# Fitting a minibinder to a bacterial NUDIX hydrolase

This site on a bacterial NUDIX hydrolase poses a mixed chemical problem. Its strands present nonpolar side chains and glycines, while charged residues lie close by. A binder must cover the oily surface without leaving polar groups cut off from both water and a partner. All structures and binding outcomes here are computed predictions, not measurements.

Target sequence: MTPRLAVLAIVAREDQVLLVQRRNPPDAGKWGFPGGKVDFGETVFAAAERELLEETGVTARATQILGTHELILPEFHYFMVGVLCRYETGTPVAADDAMVARWVGLDALETLDLSADVAETARAACQVL

Starting binder: GLSREEKKALAVEKSEQYLKDEGIAENIESVEVKGFVEIRGLLVLALKVKEKNKPDLWAVFVLTQSGEVIGAQQLPPFAANFLPIIFDDKDNQ

Structure prediction before any mutation:
């Protein structure tokens, strides 16, 4: 049993963030940040960039960690890393585990059925810009 | 044994009682399961616990057949963003 790593790819520009509508449980049909598990041999930055490309077709450059959390329990161990990414190119088109991918303005977040703490994280990301 | 839904229901019931017994939450209005996986006889749940307009997020570890809670950890709001990733149902296979 080894620790696992999970990342979010948080792409913010001006007052918008890139969100995906989830295909699979939990939270199927809800909106959240792209993300996934880190593969053996890749950095958390590379994982965020890869998951973003796989789920949305967007290319972005990871620039900094916005936050981390460790969940350490018997047989269930995750280090979770939120990675801020600067948009480079590509028009969002959902792929892989996502149903829809799109830019969402901070003022439009309340119109969406959001996963968990998406709105507060989105606002924090936009403030760093 | 128990079905997946029966295991889930037992785990929720025991988790709610545990939170009350430990003095963590006294007047729980509702509990919502935000994630659920089974790993080697251990149930791991992410629970959103609503107590009079102050929801908290908990990860709770429960023995599969008995419902005994063997661990619990409160999660900060930021960690909630990861629940669909770390509690992915396809990782239960």
């Amino acid at each position: 049993m080894t620790p696992r790593l999970a990342v979010l790819a948080i792409v913010a520009r001006e007052d918008q963030v890139l969100l995906v509508q989830r295909r699979n449980p939990p939270d199927a049909g809800k909106w959240g940040f792209p993300g996934g598990k880190v593969d053996f041999g890749e950095t958390v930055f590379a994982a965020a960039e890869r998951e973003l490309l796989e789920e949305t077709g967007v290319t972005a450059r990871a620039t900094q960690i916005l936050g981390t959390h460790e969940l350490i329990l018997p047989e269930f161990h995750y280090f979770m890393v939120g990675v801020l990414c600067r948009y480079e190119t590509g028009t969002p088109v959902a792929a892989d585990d996502a149903m829809v991918a799109r830019w969402v303005g901070l003022d439009a977040l309340e119109t969406l059925d959001l996963s968990a703490d998406v709105a507060e994280t989105a606002r924090a990301a936009c403030q760093v810009l | 044994g128990l079905s997946r839904e029966e295991k889930k229901a037992l785990a929720v019931e025991k988790s709610e009682q545990y939170l009350k017994d430990e003095g963590i939450a006294e007047n729980i209005e509702s509990v919502e399961v935000k994630g659920f996986v089974e790993i080697r006889g251990l149930l791991v749940l992410a629970l959103k616990v609503k107590e009079k307009n102050k929801p908290d997020l908990w990860a709770v570890f429960v023995l599969t057949q008995s419902g005994e809670v063997i661990g619990a950890q409160q999660l900060p709001p930021f960690a909630a963003n990861f629940l669909p990733i770390i509690f992915d149902d396809k990782d239960n296979q």

The 93-residue binder meets the target mainly through its second helix and a sheet. Each step alters the working design, meaning the best one so far.

## The second helix and its neighbouring strands

Step 1. True or false: V to L at position 44, A to V at 80 and F to W at 87 would improve predicted binding.

Result: False, the variant does far worse. In the starting binder, strand residue V44 has no steady partner, while helix residues A80 and F87 graze target A116 and rest on target F76, respectively. Enlarging all three may crowd the fit, but the variant cannot be placed reliably, so the cause stays open.

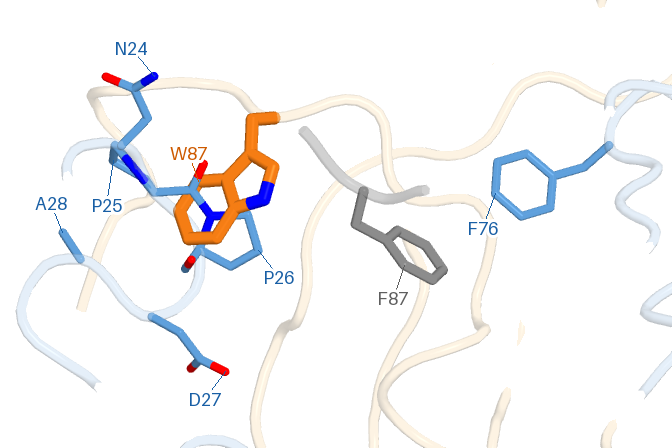
F to W at 87, overlaid on the earlier pose near target P25, P26 and F76, with the old side chain gray, the new orange and target residues blue. Throughout, dashed lines are the polar contacts of just the one model drawn; the discussion ignores those that don't recur across predictions.

Step 2. Do K to F at position 34, I to L at 70 and N to Q at 81 disrupt modelled association?

Result: No, association is greatly promoted, and all three are carried forward. On the first strand, binder F34 trades a salt bridge with target D27 for packing on P26, and removes a positive charge near target K30. The longer helix residue Q81 keeps target L8 and the hydrogen bond to T121, and reaches V118. Binder L70 only brushes target P74. Less repulsion and better packing may both help, but no change is isolated.

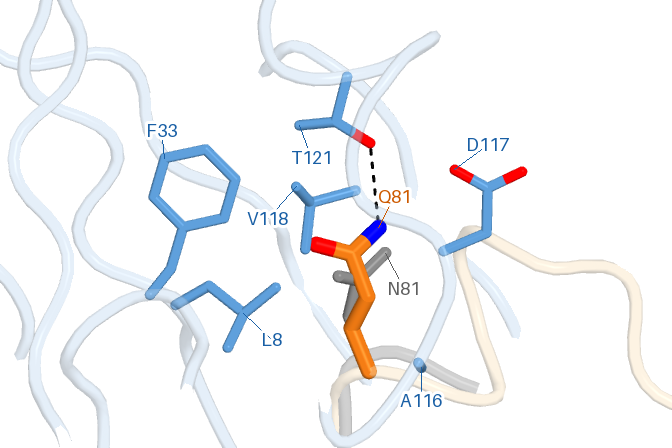
N to Q at 81, among target L8, F33, D117, V118 and T121.

Step 3. Is W to Y at position 58 expected to make binding worse?

Result: No, better, and Y58 joins the working design. Tryptophan on this third strand has no steady partner, whereas tyrosine lies against target A116. Binder I39 and V44 also take over from V37 against target F76, suggesting that the smaller ring lets the sheet settle differently.

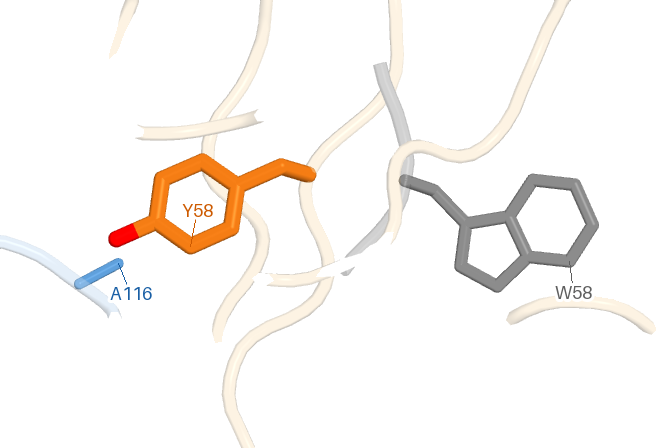
W to Y at 58, beside target A116.

## The sheet face and the rim

Step 4. True or false: V to R at position 60 would outperform the working design in predicted binding.

Result: False, it falls far short. On the third strand, V60 nestles among target L71, L73 and F76. Arginine keeps the leucines but loses F76, as do binder I39 and V44. A long, charged side chain probably suits this oily patch poorly.

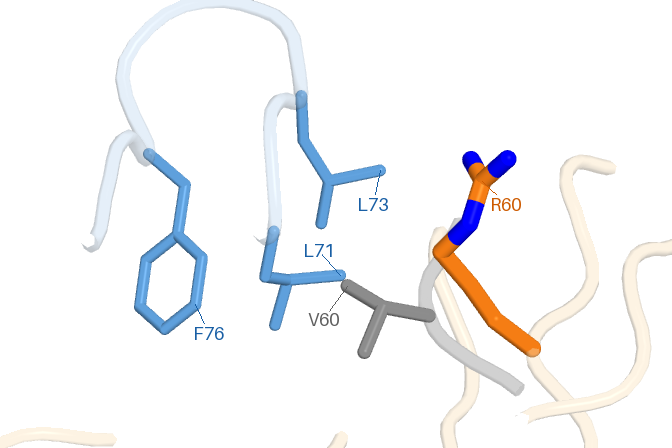
V to R at 60, with target L71, L73 and F76.

Step 5. Do L to P at position 42, F to Q at 87 and D to L at 91 disrupt computed association?

Result: Yes, severely. In the working design, L42 touches target E75, F87 meets target F76, and loop residue D91 pairs with target K37. The variant has no dependable placement. Proline may distort the second strand, while the other changes remove a ring and a charge.

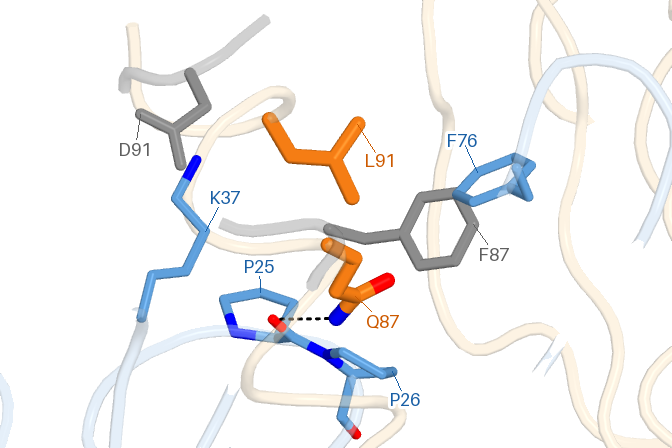
F to Q at 87 and D to L at 91, near target K37 and F76.

Step 6. Is the variant with F to W at position 34 predicted to bind worse?

Result: No, about equally, so F34 stays. The larger ring lies on target D27 and K30 instead of P26 and D27. This edge of the site seems to accept either aromatic residue.

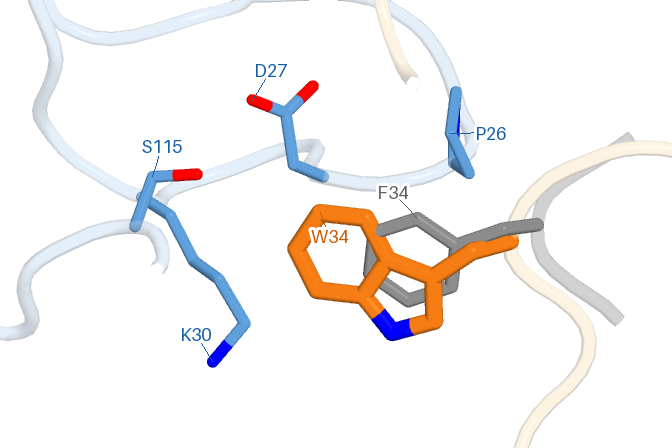
F to W at 34, beside target P26, D27 and K30.

Step 7. True or false: R to K at position 40, V to S at 60 and A to S at 79 would strengthen modelled binding.

Result: False, it weakens greatly. Binder K40, in a loop, keeps the salt bridge to target E75 but loses arginine's packing and backbone hydrogen bond. S60 holds only target L71, and S79 still meets target H69. Uncovering the oily patch is a plausible cost, though the changes cannot be separated.

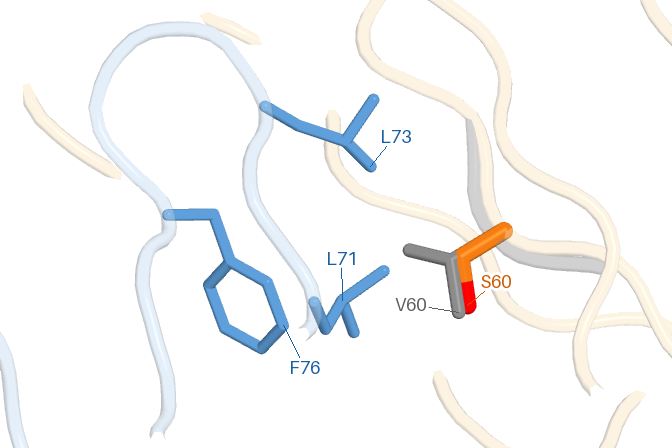
V to S at 60, facing target L71, L73 and F76.

Step 8. Do I to V at position 39, Q to K at 73 and D to E at 91 disrupt predicted association?

Result: No, it is essentially unaffected, and none is kept. Binder residue 39 moves from target F76 to E75. On the fourth strand, K73 gives up a hydrogen bond to target H69 but adds packing on L73. Binder E91 loses the salt bridge to target K37. These polar links appear dispensable, or their loss is offset.

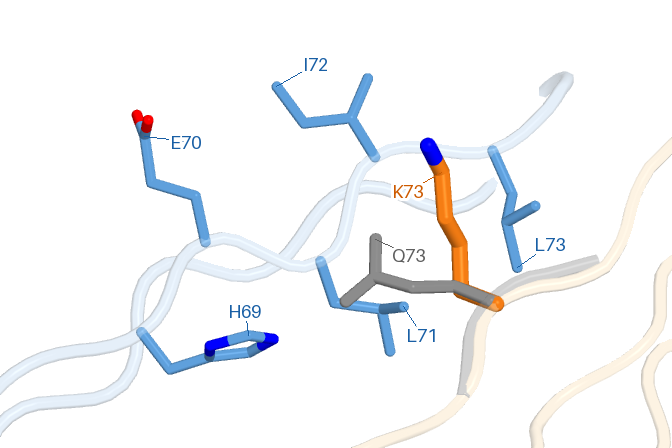
Q to K at 73, alongside target H69 through L73.

Step 9. Are I to A at position 39, Y to W at 58 and L to I at 83 expected to worsen binding?

Result: Yes, by a wide margin. Binder A39 no longer reaches target F76, W58 loses target A116, and helix residue I83 just skims target P26. Undoing step 3 probably explains some of the decline, and shortening residue 39 may add to it.

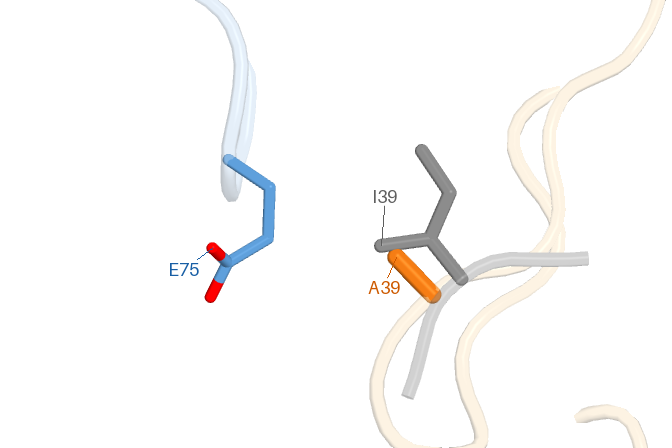
I to A at 39 near target E75, with the old binder laid onto the new pose.

## The helix pocket and its surroundings

Step 10. True or false: F to Y at position 82 would beat the working design in computed binding.

Result: False, it underperforms. Helix residue F82 sits in a pocket formed by target A6, V7, L8, M80 and V81. Tyrosine keeps these contacts and adds hydrogen bonds to the backbone of target V81 and G82. The contacts alone do not explain the loss; perhaps the new bonds fail to repay the cost of stripping water from the hydroxyl.

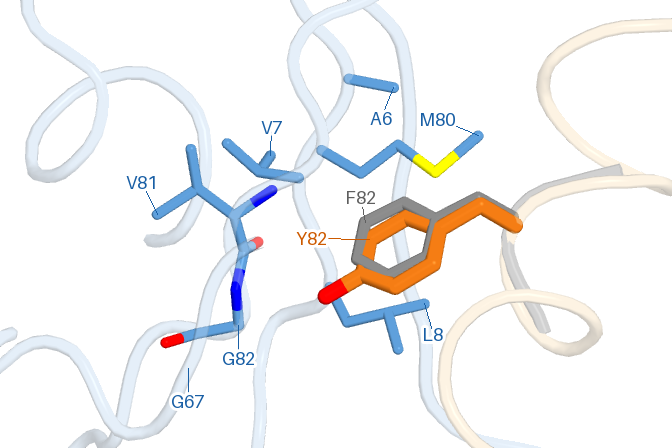
F to Y at 82, among target A6, V7, L8, M80, V81 and G82.

Step 11. Does N to D at position 53 disrupt modelled association?

Result: No, it is about the same, and N53 remains. Neither loop residue makes steady contact with the target, which probably explains why the added charge matters little.

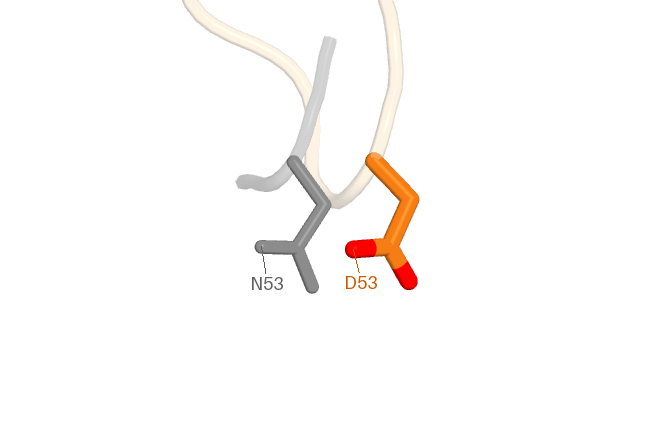
N to D at 53, with no target residue near enough to draw.

Step 12. Is the variant with I to Y at position 39, A to Y at 79 and F to Y at 82 predicted to bind worse?

Result: Yes, far worse. Binder Y39 leaves target F76 for M1 and E75, Y79 stays on target H69, and Y82 loses target A6 and V7. The drop exceeds that for Y82 alone, suggesting that the extra rings make the fit harder still.

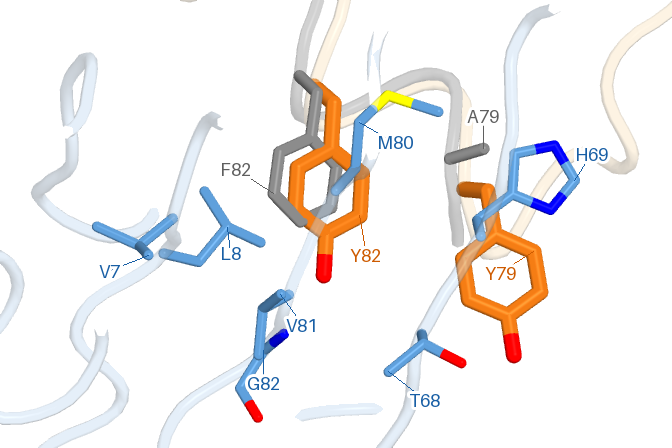
F to Y at 82 and A to Y at 79, near target L8, H69, M80 and G82.

Step 13. True or false: E to D at position 32, F to V at 82 and F to G at 87 would improve predicted binding.

Result: False, it is much poorer. The binder shifts: V82 touches only target L71 and M80, and G87 offers nothing to target F76. On the first strand, D32 escapes the like charge of target D27, but any relief is apparently outweighed by losing both rings.

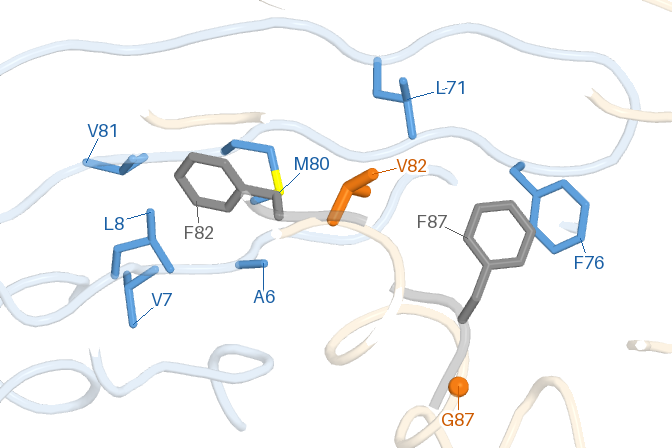
F to V at 82 and F to G at 87, with target L8, L71, F76 and M80.

Step 14. Does V to Y at position 60 disrupt computed association?

Result: Yes, badly. Despite its size, tyrosine touches only target L71, giving up L73 and F76. Together with the arginine and serine variants, this suggests that the position needs a side chain both compact and nonpolar.

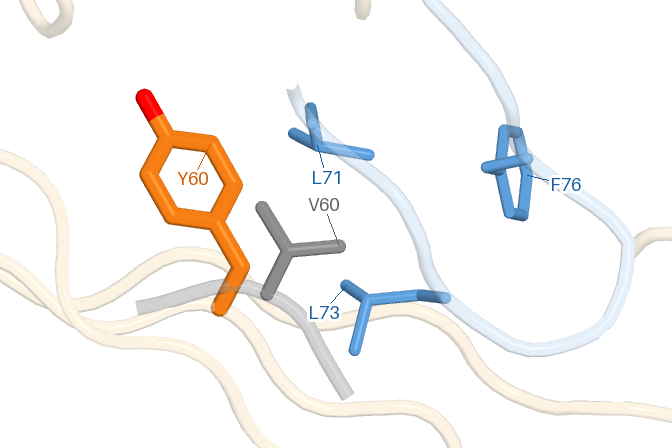
V to Y at 60, near target L71, L73 and F76.

## The flanks of the helix

Step 15. Are P to H at position 76, P to Y at 84 and I to D at 86 expected to worsen binding?

Result: Yes, greatly. In the working design, loop residue P76 rests on target H69, P84 on target R22 and P26, and I86 on target F76, Y78 and M80. No trustworthy arrangement emerges for the variant. Placing a charge against nonpolar residues could be responsible, as could removing prolines that shape the backbone.

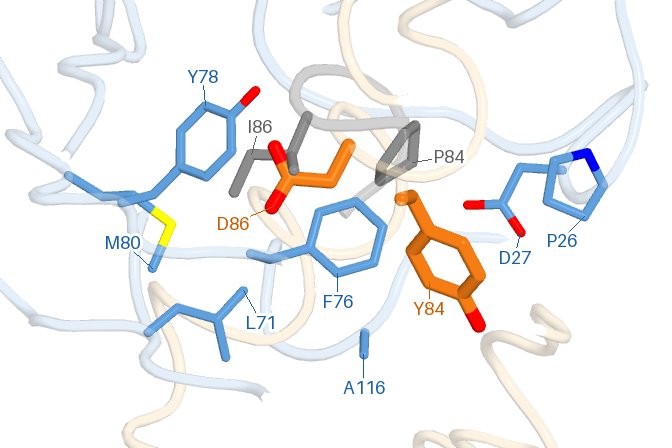
I to D at 86 and P to Y at 84, with target P26, F76, Y78 and M80.

Step 16. True or false: V to F at position 37, L to I at 42 and F to Q at 78 would strengthen modelled binding.

Result: False, it weakens. In the sheet, F37 meets target P26 as binder F34 loses it, and I42 stays on target E75. Helix residue Q78 exchanges packing on target G67 and T68 for a hydrogen bond to E120. That may be a poor trade, though it is not tested alone.

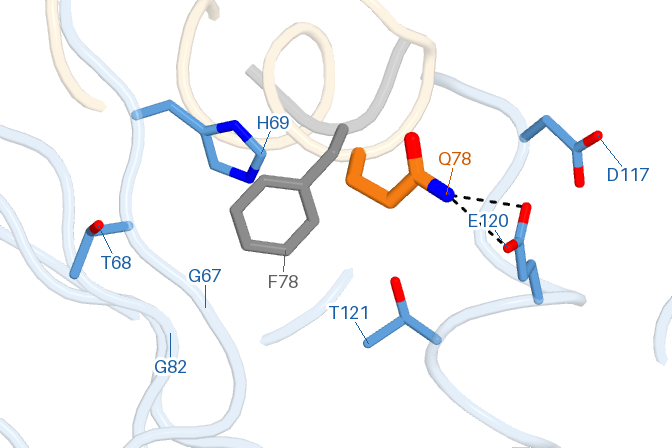
F to Q at 78, near target G67, T68 and E120.

Step 17. Does F to Y at position 78 disrupt predicted association?

Result: No, it is about level, so F78 stays. Tyrosine preserves the packing on target G67 and T68 and adds hydrogen bonds to the backbone of target G67 and G82. The ring seems to matter more than the added bonds.

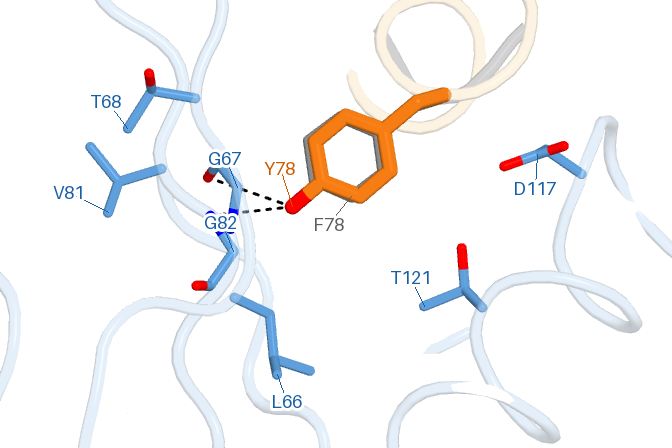
F to Y at 78, beside target G67, T68 and G82.

## What this target wants

The best design comes from step 3 and is predicted to bind far better than the start, with a confidently modelled interface. It carries K to F at 34, W to Y at 58, I to L at 70 and N to Q at 81.

Final binder: GLSREEKKALAVEKSEQYLKDEGIAENIESVEVFGFVEIRGLLVLALKVKEKNKPDLYAVFVLTQSGEVLGAQQLPPFAAQFLPIIFDDKDNQ

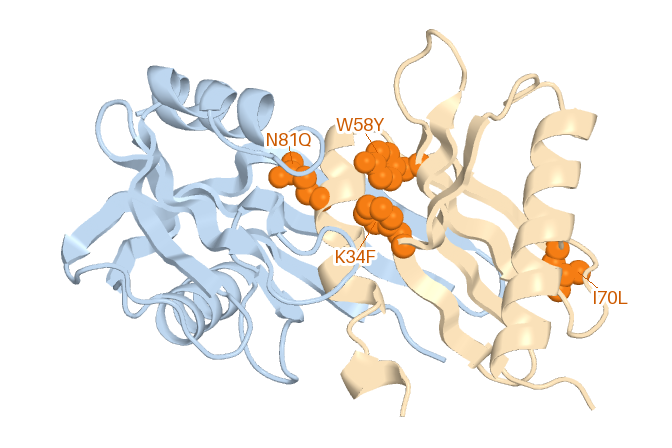
The final complex, with the target pale blue, the binder pale orange and side chains that differ from the start as orange spheres.

On the binder's helix, the predictions favor phenylalanine at 82, without a hydroxyl, in the pocket around target L8 and M80. Either phenylalanine or tyrosine serves at 78. Grouped changes give more tentative support to Q81, P84 and the nonpolar I86 and F87.

On the sheet, they favor compact valine at 60 against target L71, L73 and F76, and tyrosine over tryptophan at 58. An aromatic residue at 34 and a branched aliphatic one at 39 also appear suitable.

The predictions argue against charge or bulk at 60, and against stripping the helix of its nonpolar side chains. Extra hydrogen bonds do not guarantee a gain: close nonpolar fit appears to carry this interface.